Biochemist: The target is an ECF-subfamily RNA polymerase sigma-70 factor from Nocardia mexicana, and the binder is a 63-residue minibinder.

Target sequence: MIGDVRPARHPPISELVRQLDTAAAARGDRSALAKVLRIVHHLAVRYCRARAGSPPHPRFEPDRVAHEICLAVMAAFPGARDRGRALLATFYDIAADRVAAQKHWDTTPEPPRKSAGNDGPGRRLTTQPARPPAMTTALAALPPVQREILILRVAVGLSAAQTAVATGTTVNAIRFAQHRALANLEAQMFSGR

Starting binder: MDDRVLFPGLKIVLEFKDNPEAYKKAAKEFLETVAKYDKESVEKYAKDDDFVHNFLFDEIFLP

Predicted complex (target, then binder):
């Protein structure tokens, strides 16, 4: 393939994050700031959409929350960097906090109103209700730390090293949590064998 | 998409994405598996160097 000279494909998000010049952005370099803004916005959108998807919350607006996260990160990251804090740690702290706060306001319970009175005389021979995806149910059942790590690794697309930075832990802790998460998912999804 | 397809994809991302040569091989095999069940998804992601990651995001995390 002669195309090795100029790749036409989208690089992985983990590579784009690795290439950011956060020092130049913190000093006010406009080109570096624009790249940081684009990438942080992408991370925030992915994080918010992953957090919104299971279970859905009717008033949780993932793209609006992602925009707010992005603005807060851009405002905070130069000062946080002066105190020795990595961009990804600043991002994750803000993102997790903002999503948790928004979901708290969105989880006001409503009384159940459904009645089974129209179930009919059993089931119809030609139709069955759709089942929710087992993966979605299994993810919702994970301990929060494991679920967050899977979101950062799979939905946001961070490397294990980047996820360790974002969460303030080690690569080994991330790999251990991933192993436990996979075991939990496998057990949850296939326990009915 | 069937969980018997999604779970192997999840393992590929978590176990191999940080090892580019192993990831490329595993991702190619995963793409061939997806093609058996959903040719439309293969076409959607065909030019994406991070096919497995983006396929899983769409299948697992989007409502």
């Amino acid at each position: 393939m002669i195309g090795d000279v100029r790749p036409a494909r989208h690089p992985p998000i983990s590579e784009l994050v690795r290439q950011l010049d956060t020092a130049a952005a913190a000093r006010g370099d406009r080109s570096a700031l624009a790249k940081v803004l684009r990438i942080v916005h992408h991370l925030a959108v992915r994080y918010c959409r992953a957090r919104a998807g299971s279970p859905p919350h009717p008033r949780f607006e993932p793209d609006r929350v992602a925009h707010e996260i992005c603005l807060a990160v851009m405002a905070a990251f130069p000062g946080a960097r002066d105190r020795g804090r990595a961009l990804l740690a600043t991002f994750y702290d803000i993102a997790a906090d903002r999503v948790a706060a928004q979901k708290h306001w969105d989880t006001t319970p409503e009384p159940p109103r459904k009645s089974a009175g129209n179930d009919g005389p059993g089931r119809r021979l030609t139709t069955q209700p759709a089942r929710p995806p087992a993966m979605t149910t299994a993810l919702a059942a994970l301990p929060p730390v494991q679920r967050e790590i899977l979101i950062l690794r799979v939905a946001v697309g961070l490397s294990a090293a980047q996820t360790a930075v974002a969460t303030g832990t080690t690569v080994n802790a991330i790999r251990f949590a991933q192993h436990r998460a996979l075991a939990n998912l496998e057990a949850q999804m296939f326990s009915g064998r | 998409m069937d969980d018997r397809v999604l779970f192997p994809g999840l393992k590929i991302v978590l176990e191999f994405k940080d090892n580019p040569e192993a990831y490329k091989k595993a991702a190619k095999e995963f793409l061939e598996t997806v093609a058996k069940y959903d040719k439309e998804s293969v076409e959607k992601y065909a030019k994406d160097d991070d096919f497995v990651h983006n396929f899983l995001f769409d299948e697992i995390f989007l409502p």

How does it sit?

Structural biologist: Every structure and binding outcome here is a computational estimate, not a measurement. The binder's first helix lays Phe7, Leu10 and Leu14 against a hydrophobic surface that includes target Met135, Val154 and Leu182. Its fourth helix places Phe57 and Phe61 around target Ala155, while binder Asp18 forms salt bridges with target Arg153 and Arg175. This design is our initial baseline.

Biochemist: Does combining D3E, L14K, K17I and F57W favour binding or disfavour it?

Structural biologist: It strongly disfavours it, by prediction, and no reliable pose emerges. Binder Leu14 normally nestles among target Leu150, Val154 and Leu182, where burying a charged lysine could be costly. The other replacements may contribute too.

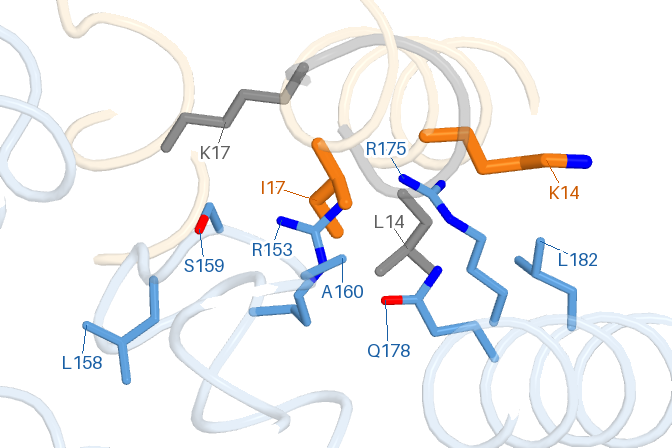
L14K and K17I overlaid on the baseline pose near target Arg153, Gln178 and Leu182, with old side chains gray, new ones orange and target residues blue. Throughout, dashed lines are the polar contacts of just the one model drawn; a bond that most other predictions lack is treated as absent in the text.

Biochemist: What are L14W and K47D likely to do to binding?

Structural biologist: Likely diminish it, and the model cannot place this variant confidently. Binder Lys47 only grazes target Arg9, so I suspect the tryptophan, which is hydrophobic but perhaps too bulky for the space leucine fills.

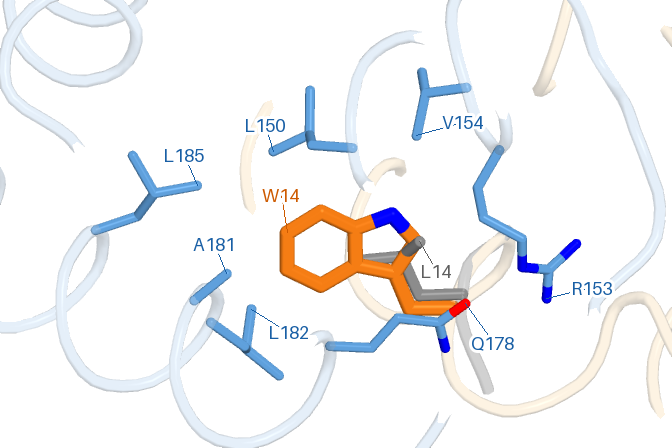
L14W among target Leu150, Val154, Gln178 and Leu182.

Biochemist: Is the variant with H53Q and E59T a stronger binder than the baseline, or a weaker one?

Structural biologist: A stronger one, as predicted, and it becomes the baseline. Binder His53 hydrogen-bonded to target Arg46 and the backbone of Val154. Gln53 gives up Arg46, but bonds to the target backbone at both Val154 and Ala155 and rests against Gly157. A flexible amide plausibly suits the exposed backbone at this helix end. Binder position 59 has no persistent contact either way, though its contribution cannot be separated.

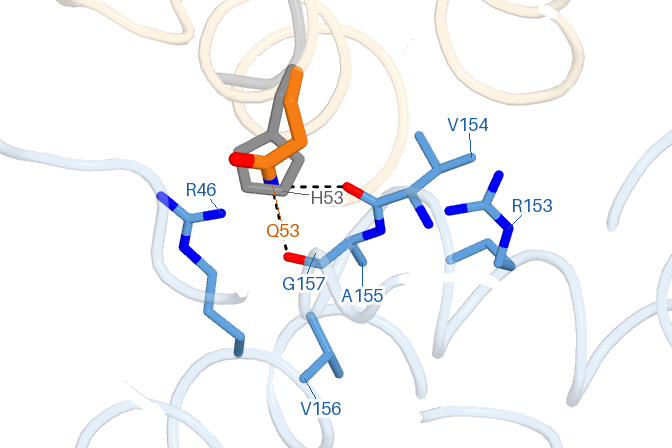
H53Q beside target Arg46, Val154, Ala155 and Gly157.

Biochemist: Do L6I and F61L make the binder stick better?

Structural biologist: No, predicted binding gets worse. Binder Ile6 touches target Met135 just as leucine did. Leu61, however, keeps target Ala50 and Ala155 while losing Leu139 and Val154, which suggests that this pocket needs the reach of the phenyl ring.

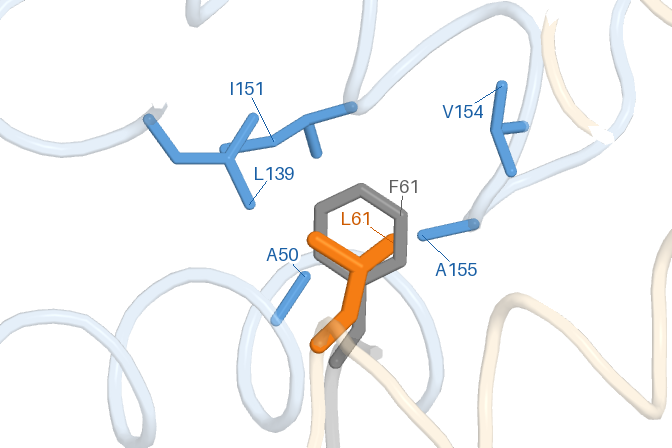
F61L among target Ala50, Leu139, Val154 and Ala155.

Biochemist: Does pairing A46Q with K47D favour binding or disfavour it?

Structural biologist: Neither, the prediction suggests. Both binder loop positions lose their backbone hydrogen bonds to target Arg9, so those bonds appear dispensable. Since K47D is tolerated here, L14W looks the likelier cause of the earlier loss.

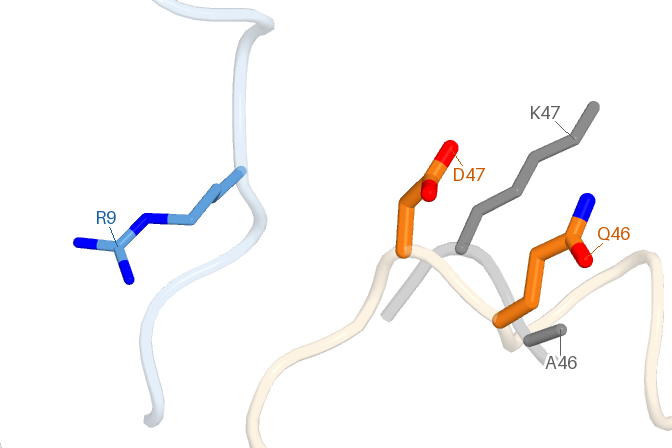
A46Q and K47D near target Arg9.

Biochemist: What are F57H and L62Y likely to do?

Structural biologist: Likely nothing much to binding. Binder His57 lies against target Arg46, Arg49 and Ala155 as phenylalanine did, and Tyr62 retains leucine's contact with target Arg49. This arginine-lined edge seems to accept more polar rings.

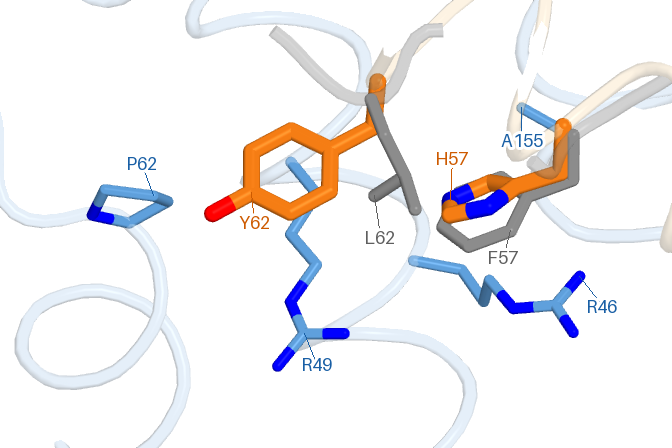
F57H and L62Y beside target Arg46, Arg49 and Ala155.

Biochemist: With A46G and F57Y, is the binder stronger or weaker?

Structural biologist: Neither; it is predicted to bind about equally. Binder Tyr57 keeps target Arg46 and Ala155 but loses Arg49, and Gly46 drops the backbone bond to target Arg9. Again, both sites appear forgiving.

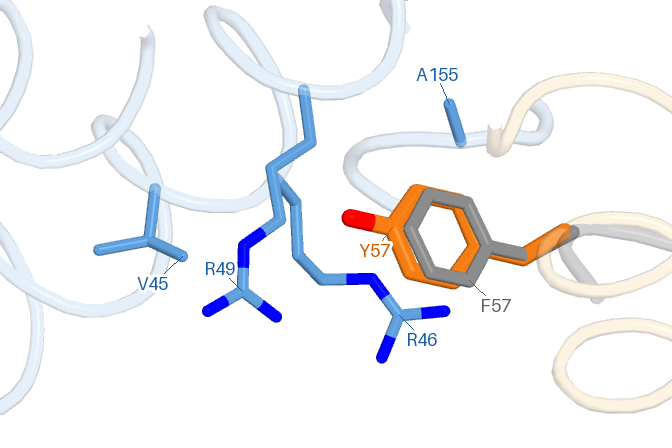
F57Y near target Arg46, Arg49 and Ala155.

Biochemist: Do L10M, K47R, L56G and F57T improve its hold on the target?

Structural biologist: No, computed binding is far worse, with no dependable pose. In the baseline, binder Leu10 and Leu56 both cover target Val154. Glycine removes a side chain there and can destabilise a helix, while threonine removes the neighbouring ring. Lost packing is a reasonable guess, but no single replacement can be blamed.

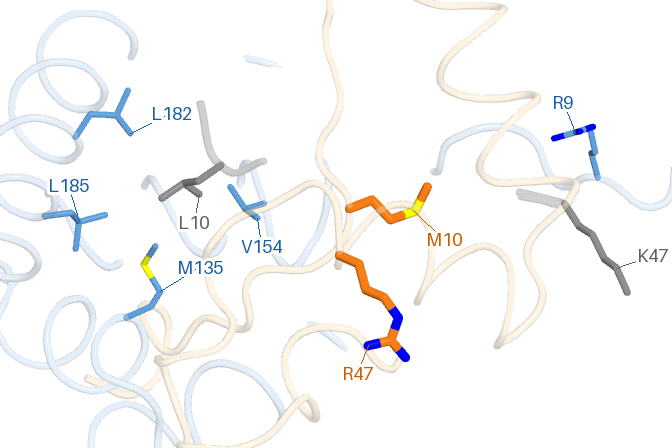
L10M and K47R overlaid on the baseline pose, with target Arg9, Met135, Val154 and Leu182.

Biochemist: Does L6Y together with A27S favour binding or disfavour it?

Structural biologist: Favours it, in the model, and both carry forward into the baseline. Binder Tyr6 keeps leucine's contact with target Met135 and extends to Pro133, which binder Ile60 now also touches. Aromatic rings often pack well against proline, so that may explain the gain. Binder position 27 stays off the interface, although an indirect effect is possible.

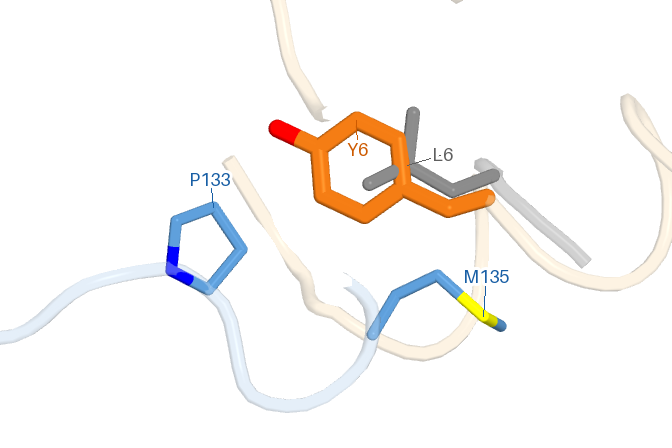
L6Y beside target Pro133 and Met135.

Biochemist: What are F7Y, K11E, L14M and D48N likely to do to binding?

Structural biologist: Likely diminish it greatly; the pose becomes uncertain. Binder Phe7, Lys11 and Leu14 all normally touch target Leu182. Adding a hydroxyl, reversing a charge and reshaping a buried side chain may together disrupt that patch, but their effects are entangled.

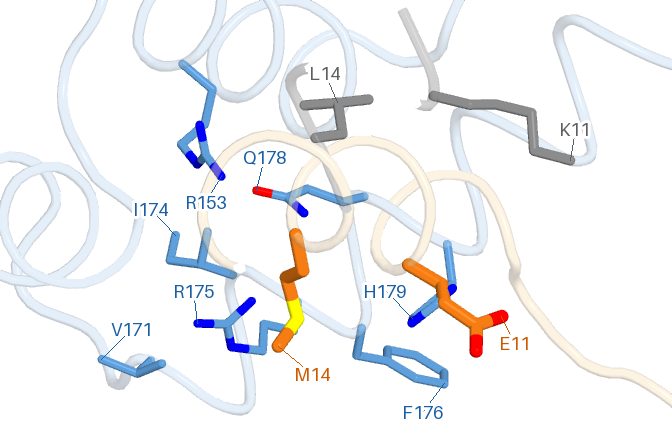
L14M and K11E overlaid on the baseline pose, near target Arg153, Arg175 and Gln178.

Biochemist: Do P8L, E15K, L31K and S41T give a stronger binder or a weaker one?

Structural biologist: A stronger one, by prediction, so all four join the baseline. The contacts do not explain it: binder position 15 only brushes target Leu182 before and after, and the others make no lasting contact. Removing a proline might steady the first helix, but that is an inference.

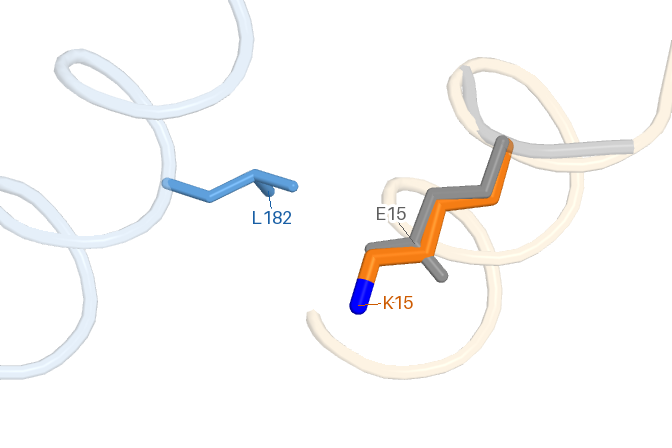
E15K near target Leu182.

Biochemist: Do L8P and Q53H make it stick better?

Structural biologist: No, predicted binding becomes much worse. Both restore starting residues. Binder His53 regains target Arg46 but lacks the bond that Gln53 now makes to the target's Val156 backbone. Pro8 makes no steady contact, yet could distort the helix beside binder Phe7. This fits both earlier gains without showing which reversal costs more.

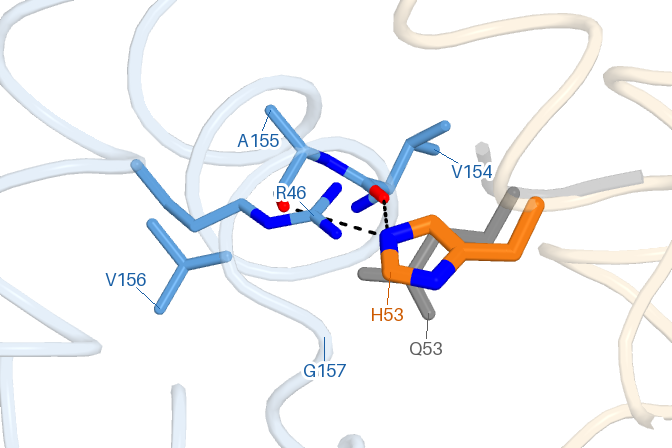
Q53H beside target Arg46, Val154, Ala155 and Val156.

Biochemist: Does the set F7W, L10V, F57M and I60A favour binding or disfavour it?

Structural biologist: Disfavours it, as modelled. Binder Trp7 gains target Met189 and a hydrogen bond to the Leu182 backbone, but leaves Met135. Val10 and Met57 keep the existing contacts, whereas Ala60 no longer reaches target Pro133 or Leu139. Thinner coverage around target Met135 may outweigh the additions.

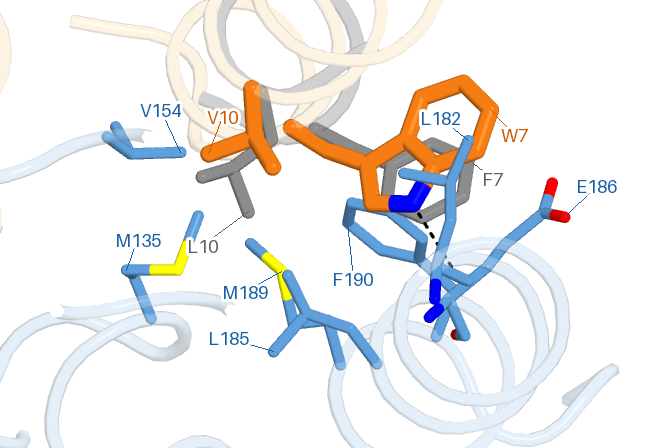
F7W and L10V among target Met135, Leu182, Leu185 and Met189.

Biochemist: What are F7R, L14S, Q53M and I60N likely to do?

Structural biologist: Likely weaken binding sharply, and no convincing pose is found. Binder positions 7, 14 and 60 trade hydrophobic packing groups for charged or polar ones, and methionine cannot reproduce the hydrogen bonds of binder Gln53. Any of these could hurt.

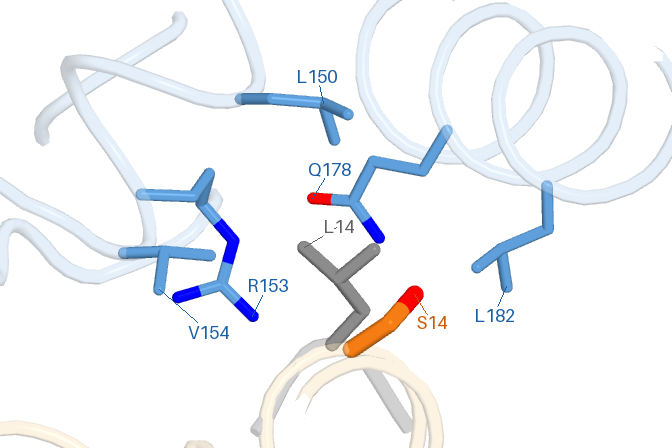
L14S overlaid on the baseline pose among target Leu150, Val154 and Leu182.

Biochemist: Is the variant with Y6V, D49T, F57W and P63Y stronger or weaker?

Structural biologist: Weaker, according to the prediction. Binder Tyr63 moves from target Ala52 and Gly53 to Ser54, Pro132, Pro133 and Thr136. Thr49 adds a bond to the target's His10 backbone, and Trp57 keeps the old contacts. But binder Val6 and Ile60 lose target Pro133, and Gln53 loses its bond to target Val156. The new peripheral contacts apparently fail to compensate.

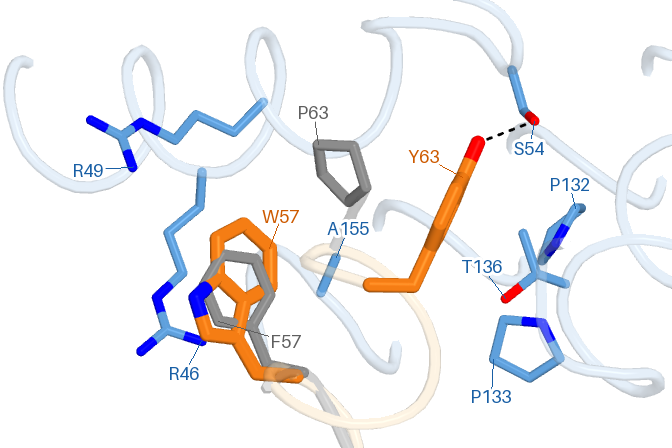
P63Y and F57W, with the old binder overlaid on the new pose, near target Arg46, Ser54, Pro133 and Thr136.

Biochemist: Do R4L, L10R, L14I and L56F make the binder stick better?

Structural biologist: No, binding is expected to be far worse, and its placement is unresolved. Binder Leu10 sat against target Met135 and Val154, an unpromising place for arginine's charge. The replacements at binder positions 14 and 56 also alter shapes next to target Val154, so the cause may be shared.

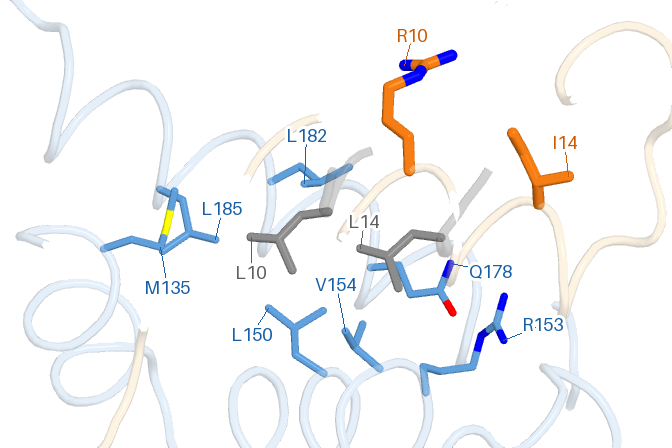
L14I and L10R overlaid on the baseline pose near target Met135, Val154 and Leu182.

Biochemist: Do V5I and T33K favour binding or disfavour it?

Structural biologist: Neither, it seems from the model. These binder positions have no regular contact with the target before or after, which fits the lack of effect.

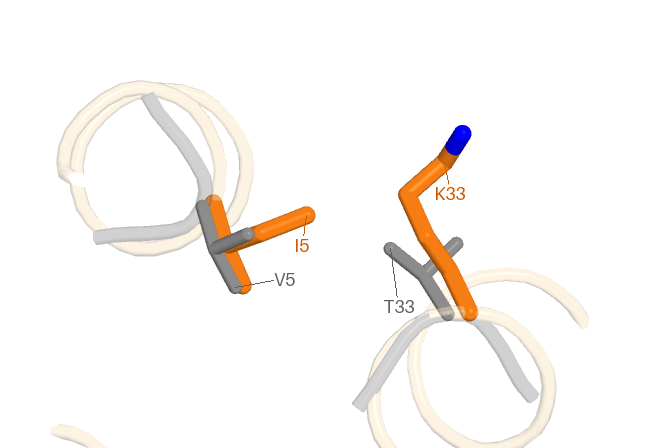
V5I and T33K, with no target residue close enough to be drawn.

Biochemist: What are D3E, K11S, V13Y and D49R likely to do to binding?

Structural biologist: Likely very little. Binder Glu3 shifts from target Met189 and Phe190 to Ala134, and Ser11 hardly reaches target Leu182. Tyr13 still touches target Val154, and Arg49 adds a hydrogen bond to target His10. Binder Gln53 loses some backbone bonding, so either gains offset losses or not every bond matters.

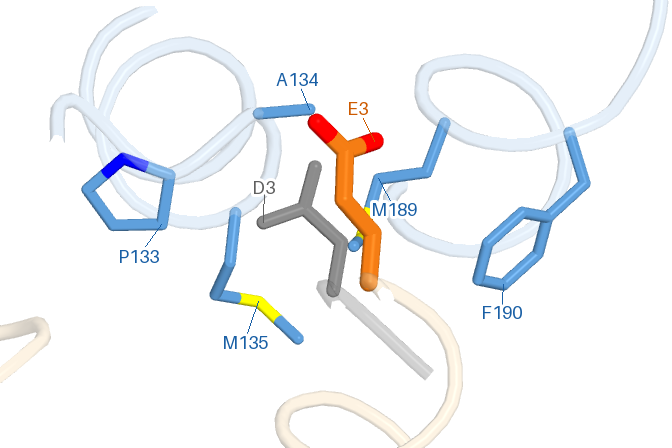
D3E near target Ala134, Met189 and Phe190.

Biochemist: Which design comes out best overall?

Structural biologist: The one carrying L6Y, P8L, E15K, A27S, L31K, S41T, H53Q and E59T. It has a confidently modelled interface and is predicted to bind far better than the starting design.

Final binder: MDDRVYFLGLKIVLKFKDNPEAYKKASKEFKETVAKYDKETVEKYAKDDDFVQNFLFDTIFLP

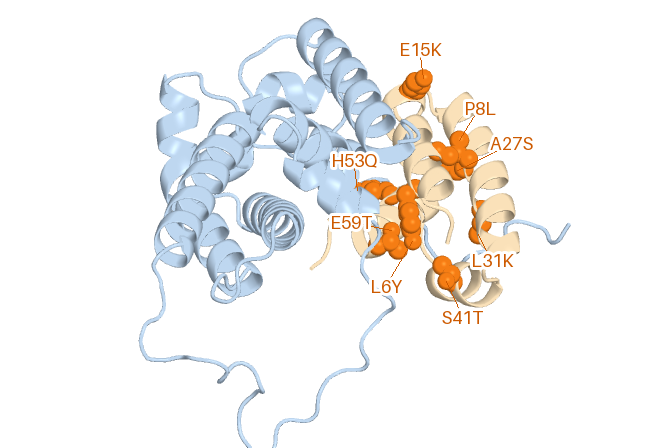
The final complex, with the target pale blue, the binder pale orange and side chains that differ from the start as orange spheres.

Biochemist: What does this target want from a binder?

Structural biologist: The predictions favour a hydrophobic core of binder Phe7, Leu10, Leu14, Ile60 and Phe61, covering target Met135, Leu139, Leu150, Val154 and Leu182. Around it, they favour an aromatic residue at binder position 6 to reach target Pro133, and glutamine at 53 for the target backbone from Val154 to Val156. Binder Asp18 retains its salt bridges to target Arg153 and Arg175, though no variant tests their value. Binder position 57 accepts phenylalanine, histidine or tyrosine, and positions 46 and 47 look permissive.

The predictions argue against charged or undersized side chains in the core, and probably against proline at binder position 8. Every variant replacing binder Leu14 loses its reliable pose, even with a hydrophobic substitute. Because replacements always come in groups, these preferences for individual positions remain inferences.